The target is a GNAT family acetyltransferase from the Terrabacteria group. Its binding site is a largely helical surface with an adjoining loop, and the binder is a 121-residue nanobody. Every structure and outcome described here is a prediction, and nothing rests on measured binding.

Target sequence: MLIREIEERDNQQVEHLIRTCLIEFGANKPGTAWTDPHLGDFYHLYQNAGSKYWVVEQDSTVVAGCGIGPIDGYPLICELQKMYAFQETRGTGISSELLHVVLNYAKDHYEQCYLETLSNMTAANKFYAKNGFIVLDKPLNGSEHYACDTWYLKTL

Starting nanobody: EVQLVESGGGLVQPGGSLRLSCAASGFTRFPYFIIGWVRRAPGKGEELVAYINPYLGITDYADSVKGRFTISADISKNTAYLQMNSLRVEDTAVYYCAKEDDGFYDEFDHWGQGTLVTVSS

Modelled complex:
């Protein structure tokens, strides 16, 4: 498995990854990433300053991805975004390695990393806690993913 | 194949010390796995004693062992350790090393065969 920055050729596979994962979690609905308008064009979406997206490639297939972007009104806090992985990545350590690649990049540009998730994603919540994220009482600001009900913050 | 092999169990008097080792093999990403120690006493359920995130050095402990047990890892040897001090009769159990899935899907997905710790006079 190879961790690398997203390339334009990855756009369709990244959209497939995200939609497959959302269906698996029962999150193929409004208020999640399911209705995001740029789901098929992450390469261009993540070219802006303060944004970056990584993929995990195995046998020419994108099997995982994660990125960061800025948060309006919080210039020193990034948001961890679109962290998804196929079931075949389980038990390999690749999700943890991907997270650390992303956070090491974020440390050079930001002081803290924020994320939003769902309380029913029990394994994901444990994963973030064991990686030093701390749960918040409320979101930093209004979220376009209004179905999310759990918020975390990590000092970089 | 991923394998976890425990060692260091045995018989010890109350107040004594033991050091358990968990050697991991077949891993290419050892630092990115959460490694835990789980114990099972006769007639009791499982208790997560301690865990470590080897890459970040983040650790946590069950209240029953805080201040007496220390979990650590040597990334260069793919090995986790449990230093057990001030042992009590209540610490008698089979101790299992276990690995968590690093993703969003499972808690513990690989287990060692266990090592017996007996604390008695």

Residues are numbered sequentially along each chain, without an antibody numbering scheme. On the target, the loop from R90 to G93 leads into a helix bearing S96, E97 and H100, while another helical stretch presents F127, K130 and N131. Each design is built on, and compared with, the best one so far, called the template.

The first design mutates E to W at position 107, in CDR3, where the glutamate has no stable contact with the target. When it comes to this mutation, predicted binding gets worse. The nanobody can no longer be placed reliably, so contacts cannot explain the loss. The starting sequence remains the template.

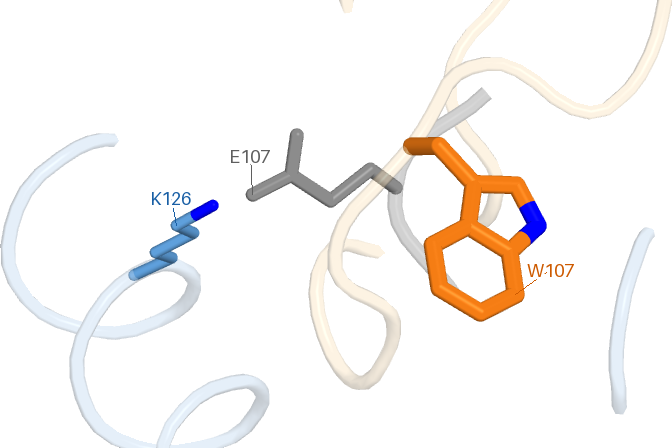
E to W at position 107 is shown with target K126, with the old side chain in gray, the new one in orange and the target in blue. Each close-up shows one of several predicted models, with close polar atoms joined by dashes; the text counts only contacts that most of the models share.

Next is F to L at position 33, in CDR1, where the ring rests on target G91, T92 and G93. With leucine tried here, modelled binding holds about steady, and the template stays. L33 only grazes the loop, and binder R29 loses its hydrogen bond to the target T92 backbone. These losses apparently cost little.

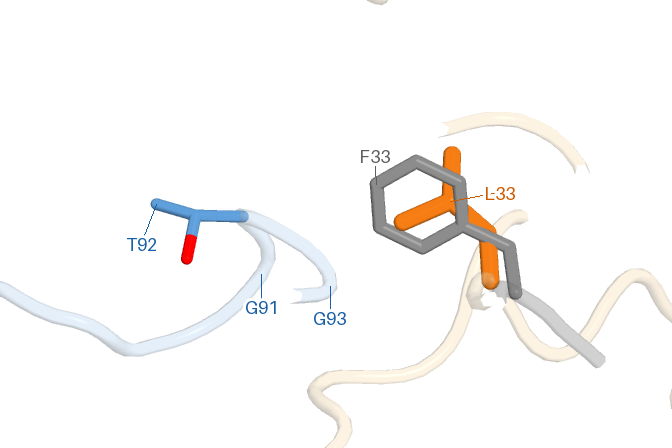
F to L at position 33 is shown with target G91, T92 and G93.

A double mutation combines N to S at position 53, in CDR2, with K to T at position 99, in CDR3. N53 hydrogen-bonds to target N131 and the backbone of K130, while K99 just brushes target G91. Predicted affinity following the pair turns out lower, and neither is kept. No dependable binding geometry emerges. Serine may be too short to replace the asparagine's bonds, but the two effects cannot be separated.

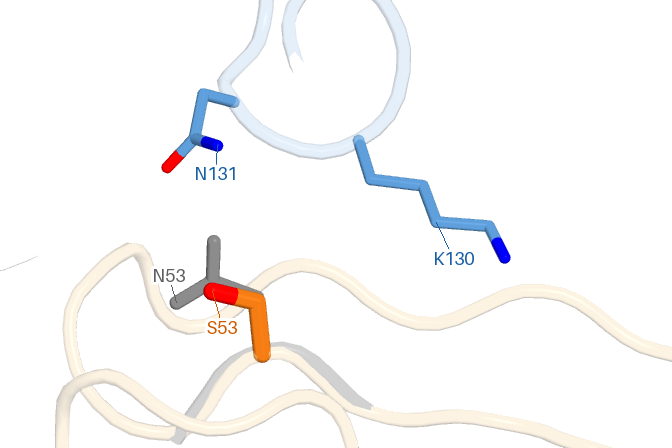
N to S at position 53 is shown with target K130 and N131, with the variant laid onto the earlier design's pose.

Another pair is R to N at position 29, in CDR1, and E to Y at position 107. R29 forms a salt bridge with target E97, hydrogen-bonds to the T92 backbone and lies against G93 and I94; E107 has no regular partner. When you put both into the binder, computed affinity falls, so the template stands. The complex is too uncertain to read. Losing the arginine's charge is a plausible cause, though either mutation could be responsible.

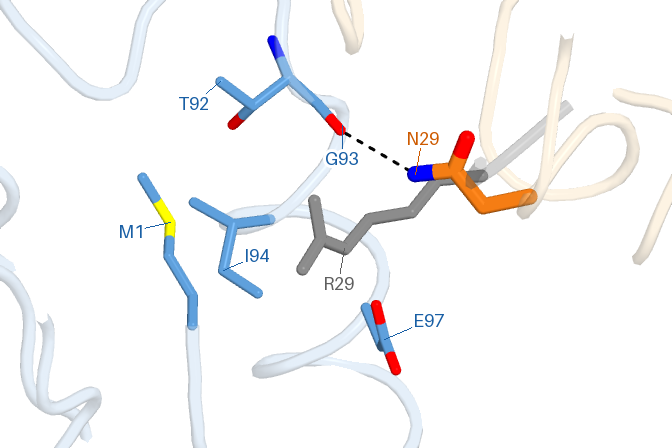
R to N at position 29 is shown with target T92, G93, I94 and E97.

Now take Y to W at position 51, in CDR2, with Y to F at position 105, in CDR3. Y51 leans on target K130; Y105 touches target F25 and R90 and hydrogen-bonds to the A85 backbone. For this variant, binding is predicted to improve, and it becomes the template. W51 still meets K130, F105 lies against target Q87 and R90, and binder D101 gains packing with target G91. A broader ring may cover the lysine's hydrocarbon stem better, but neither mutation can be credited alone.

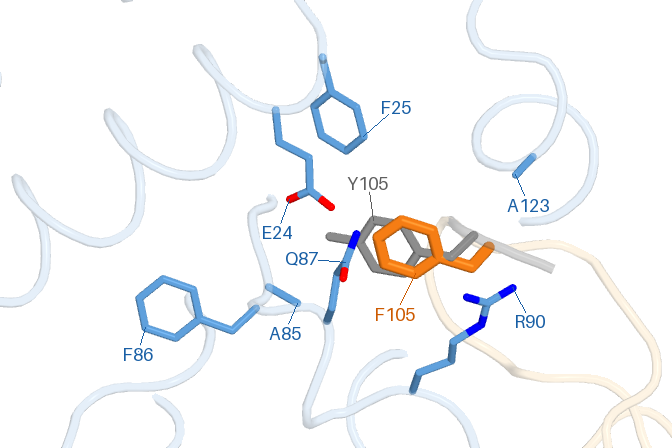
Y to F at position 105 is shown with target residues including F25, A85, Q87 and R90.

F to L at position 33 returns on this template, where the ring again covers target G91 through G93. As for predicted binding, it stays roughly where it was, and F33 is retained. Leucine again skims the loop, while binder R29 gains packing with target T92. Similar results in two backgrounds suggest that close packing at position 33 contributes little.

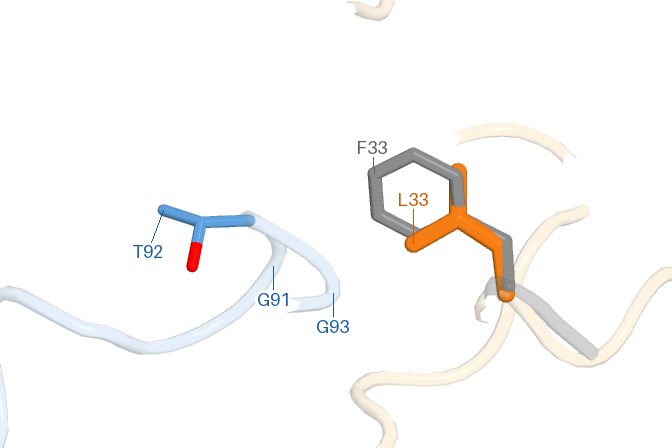
F to L at position 33 is shown beside target G91, T92 and G93.

The next mutation is G to M at position 103, in CDR3, where glycine scarcely reaches target S95, A123 and F127. With methionine tried, modelled binding rises, and the mutation is carried forward. M103 nestles against target M83, A124 and F127 and forms a backbone-to-backbone hydrogen bond with A124. Its neighbours adjust, with binder F104 giving up M83 and A124. The flexible, nonpolar side chain probably fills hydrophobic space that glycine cannot.

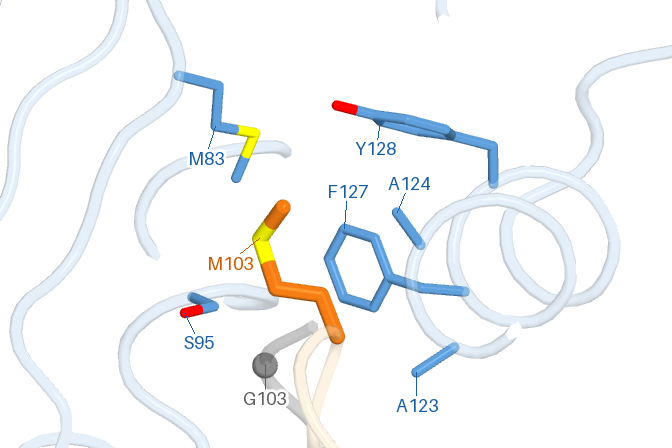
G to M at position 103 is shown with target residues including M83, A124 and F127.

In CDR2, L to E at position 56 replaces a leucine lying against target H100 and N131. Computed affinity following this mutation turns out higher, giving a new template. E56 preserves that packing and adds a hydrogen bond to H100 and a salt bridge with target K154; binder I58 also gains contact with N131. Glutamate likely suits this polar patch because its stem can pack while its charged tip finds partners.

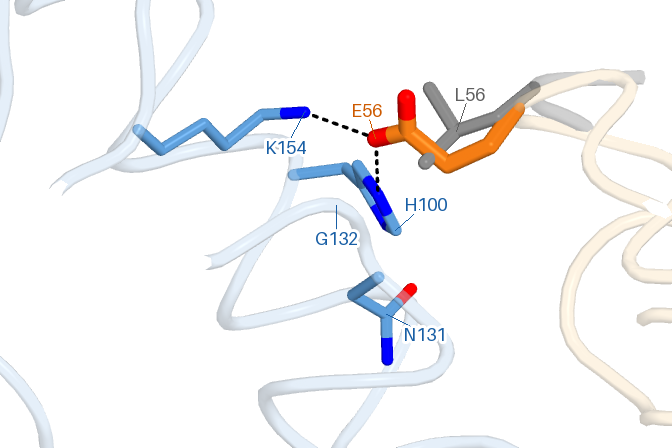
L to E at position 56 is shown with target H100, N131, G132 and K154.

F to Y at position 105 puts a hydroxyl back on the ring that touches target R90. When you put it into the binder, predicted affinity roughly holds, and the template keeps F105. Tyrosine rests on R90 too, so the hydroxyl seems unimportant here. This hints that W51 mattered more in the earlier pair, although the background has since changed.

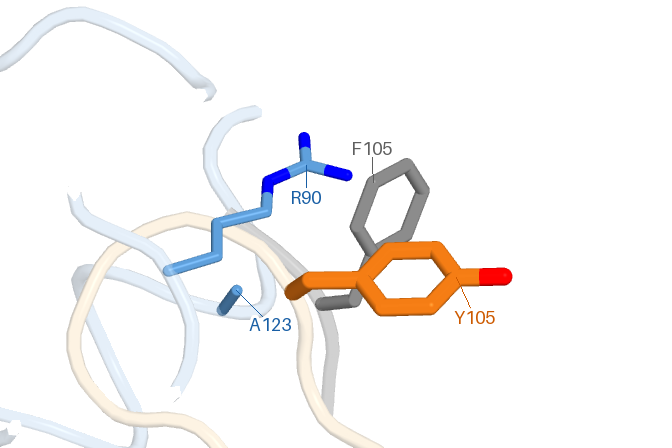
F to Y at position 105 is shown with target R90 and A123.

R to H at position 29 replaces the arginine that pairs with target E97, bonds to the T92 backbone and contacts G93 and I94. For this variant, binding is expected to deteriorate, so R29 stays. Histidine manages only a hydrogen bond to E97. Shorter and mostly uncharged, it probably cannot engage both the loop and the acidic side chain as arginine does.

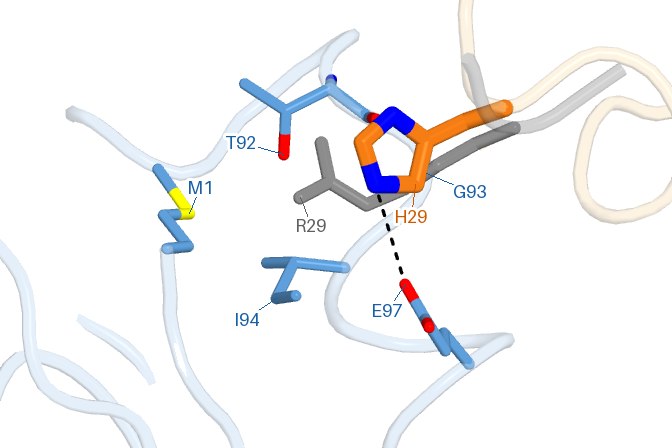
R to H at position 29 is shown with target T92, G93, I94 and E97.

F to Y at position 104 alters a CDR3 ring that, in this template, sits against target F25, A85 and R90. When it comes to this swap, modelled binding stays about level, and the template is unchanged. Y104 packs only against R90, and binder F105 loses its own contact there. The contacts do not explain why the cost is negligible.

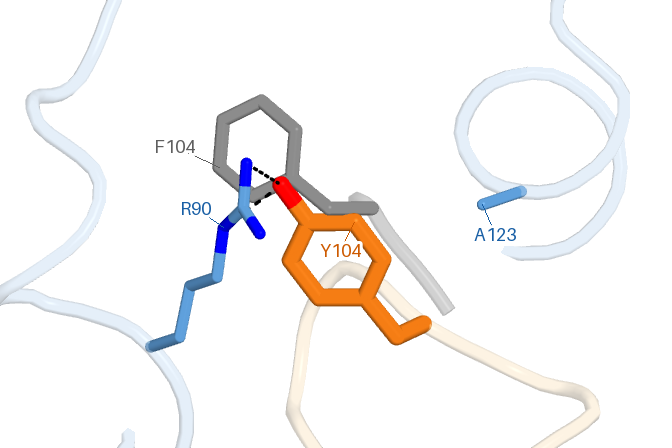
F to Y at position 104 is shown with target R90 and A123, with the old binder laid onto the new pose.

The next design joins E to D at position 56 with M to G at position 103. E56 engages target H100, N131 and K154, while M103 contacts target M83, S95 and F127 and bonds to the A124 backbone. With both tried, predicted binding drops sharply, and neither is kept. D56 hardly reaches N131, and G103 only brushes S95 and F127. Aspartate seems too short despite its matching charge, and glycine undoes an earlier gain, but their shares of the loss are unknown.

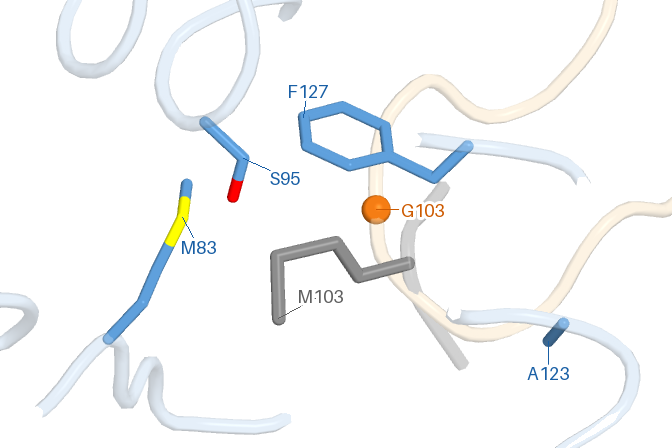
M to G at position 103 is shown with target M83, S95, A123 and F127.

In CDR1, Y to N at position 32 replaces a residue that spreads over target G93, S96, E97 and H100 and bonds to S96 through its backbone. Computed affinity following this change turns out far lower, so Y32 remains. N32 keeps the backbone bond, touches S96 and E97 and hydrogen-bonds to H100. However, binder E56 loses its bond to H100, and binder R29 leaves target I94. A new polar contact apparently cannot replace a broad ring that may also steady its neighbours.

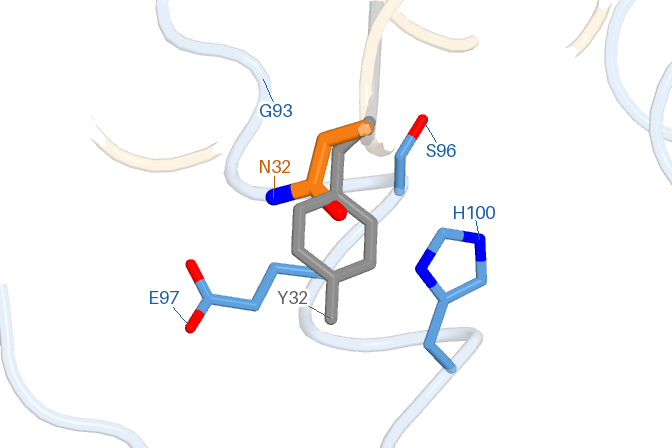
Y to N at position 32 is shown with target G93, S96, E97 and H100.

N to V at position 53 changes only the asparagine that bonds to target N131 and the K130 backbone. When you put valine into the binder, predicted affinity falls steeply, and the template stands. No trustworthy arrangement of the complex is found. Valine's side chain cannot hydrogen-bond, which suggests that the asparagine's bonds help anchor CDR2.

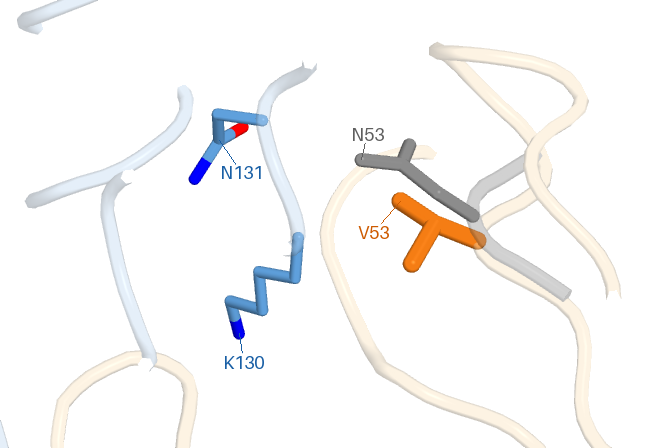
N to V at position 53 is shown with target K130 and N131.

In CDR3, D to L at position 101 replaces an aspartate that touches target G93 and hydrogen-bonds to its backbone. For this variant, binding is predicted to improve, and it becomes the template. L101 settles on target G91, where binder F33 gains packing and binder D102 gains a backbone hydrogen bond. Binder K99 loses its bond to G91, and M103 lets go of target M83 and A124. A nonpolar side chain may sit more comfortably on this glycine-rich loop, though so much rearrangement leaves the cause uncertain.

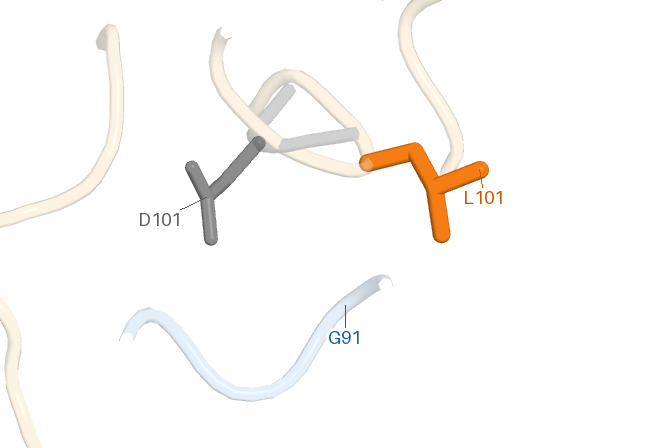
D to L at position 101 is shown with target G91, with the old binder laid onto the new pose.

Next door, E to G at position 100 replaces the glutamate that forms a salt bridge with target K130. As for modelled binding, it gets much worse, and E100 is retained. Glycine makes no lasting contact, and binder L101, F104 and F105 lose packing with target G91, S95 and R90, respectively. The missing charge pair and a more flexible CDR3 probably both contribute.

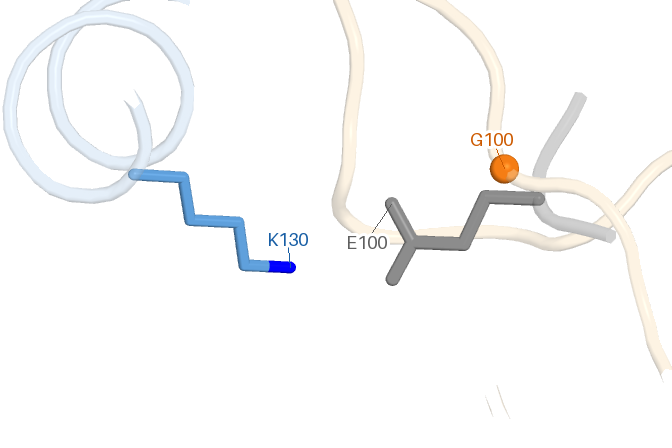
E to G at position 100 is shown with target K130.

The best design overall carries Y to W at position 51, L to E at position 56, D to L at position 101, G to M at position 103 and Y to F at position 105. It is predicted to bind far better than the starting nanobody, and its interface is modelled with confidence.

Its sequence: EVQLVESGGGLVQPGGSLRLSCAASGFTRFPYFIIGWVRRAPGKGEELVAWINPYEGITDYADSVKGRFTISADISKNTAYLQMNSLRVEDTAVYYCAKELDMFFDEFDHWGQGTLVTVSS

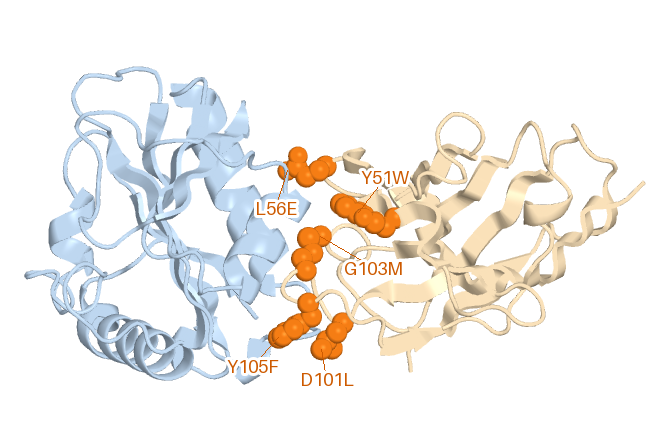
The whole final complex is shown with the target in pale blue, the binder in pale orange and the side chains that differ from the start as orange spheres.

Against this target, the predictions favor charged side chains long enough to reach their partners: binder R29 for target E97, binder E56 for target K154 and H100, and binder E100 for target K130. They also favor a broad ring at binder position 32, across the helix bearing target S96 and H100, and an asparagine at position 53 to bond with target K130 and N131. In CDR3, they prefer nonpolar side chains, with leucine at 101 against target G91 and methionine at 103 against target F127. Tryptophan at 51 may help, though it is never tested alone.

Binder position 33 tolerates leucine, and positions 104 and 105 accept either phenylalanine or tyrosine. The predictions argue against shortening or neutralizing the charged anchors, removing the ring at 32, putting valine at 53, or placing tryptophan at 107.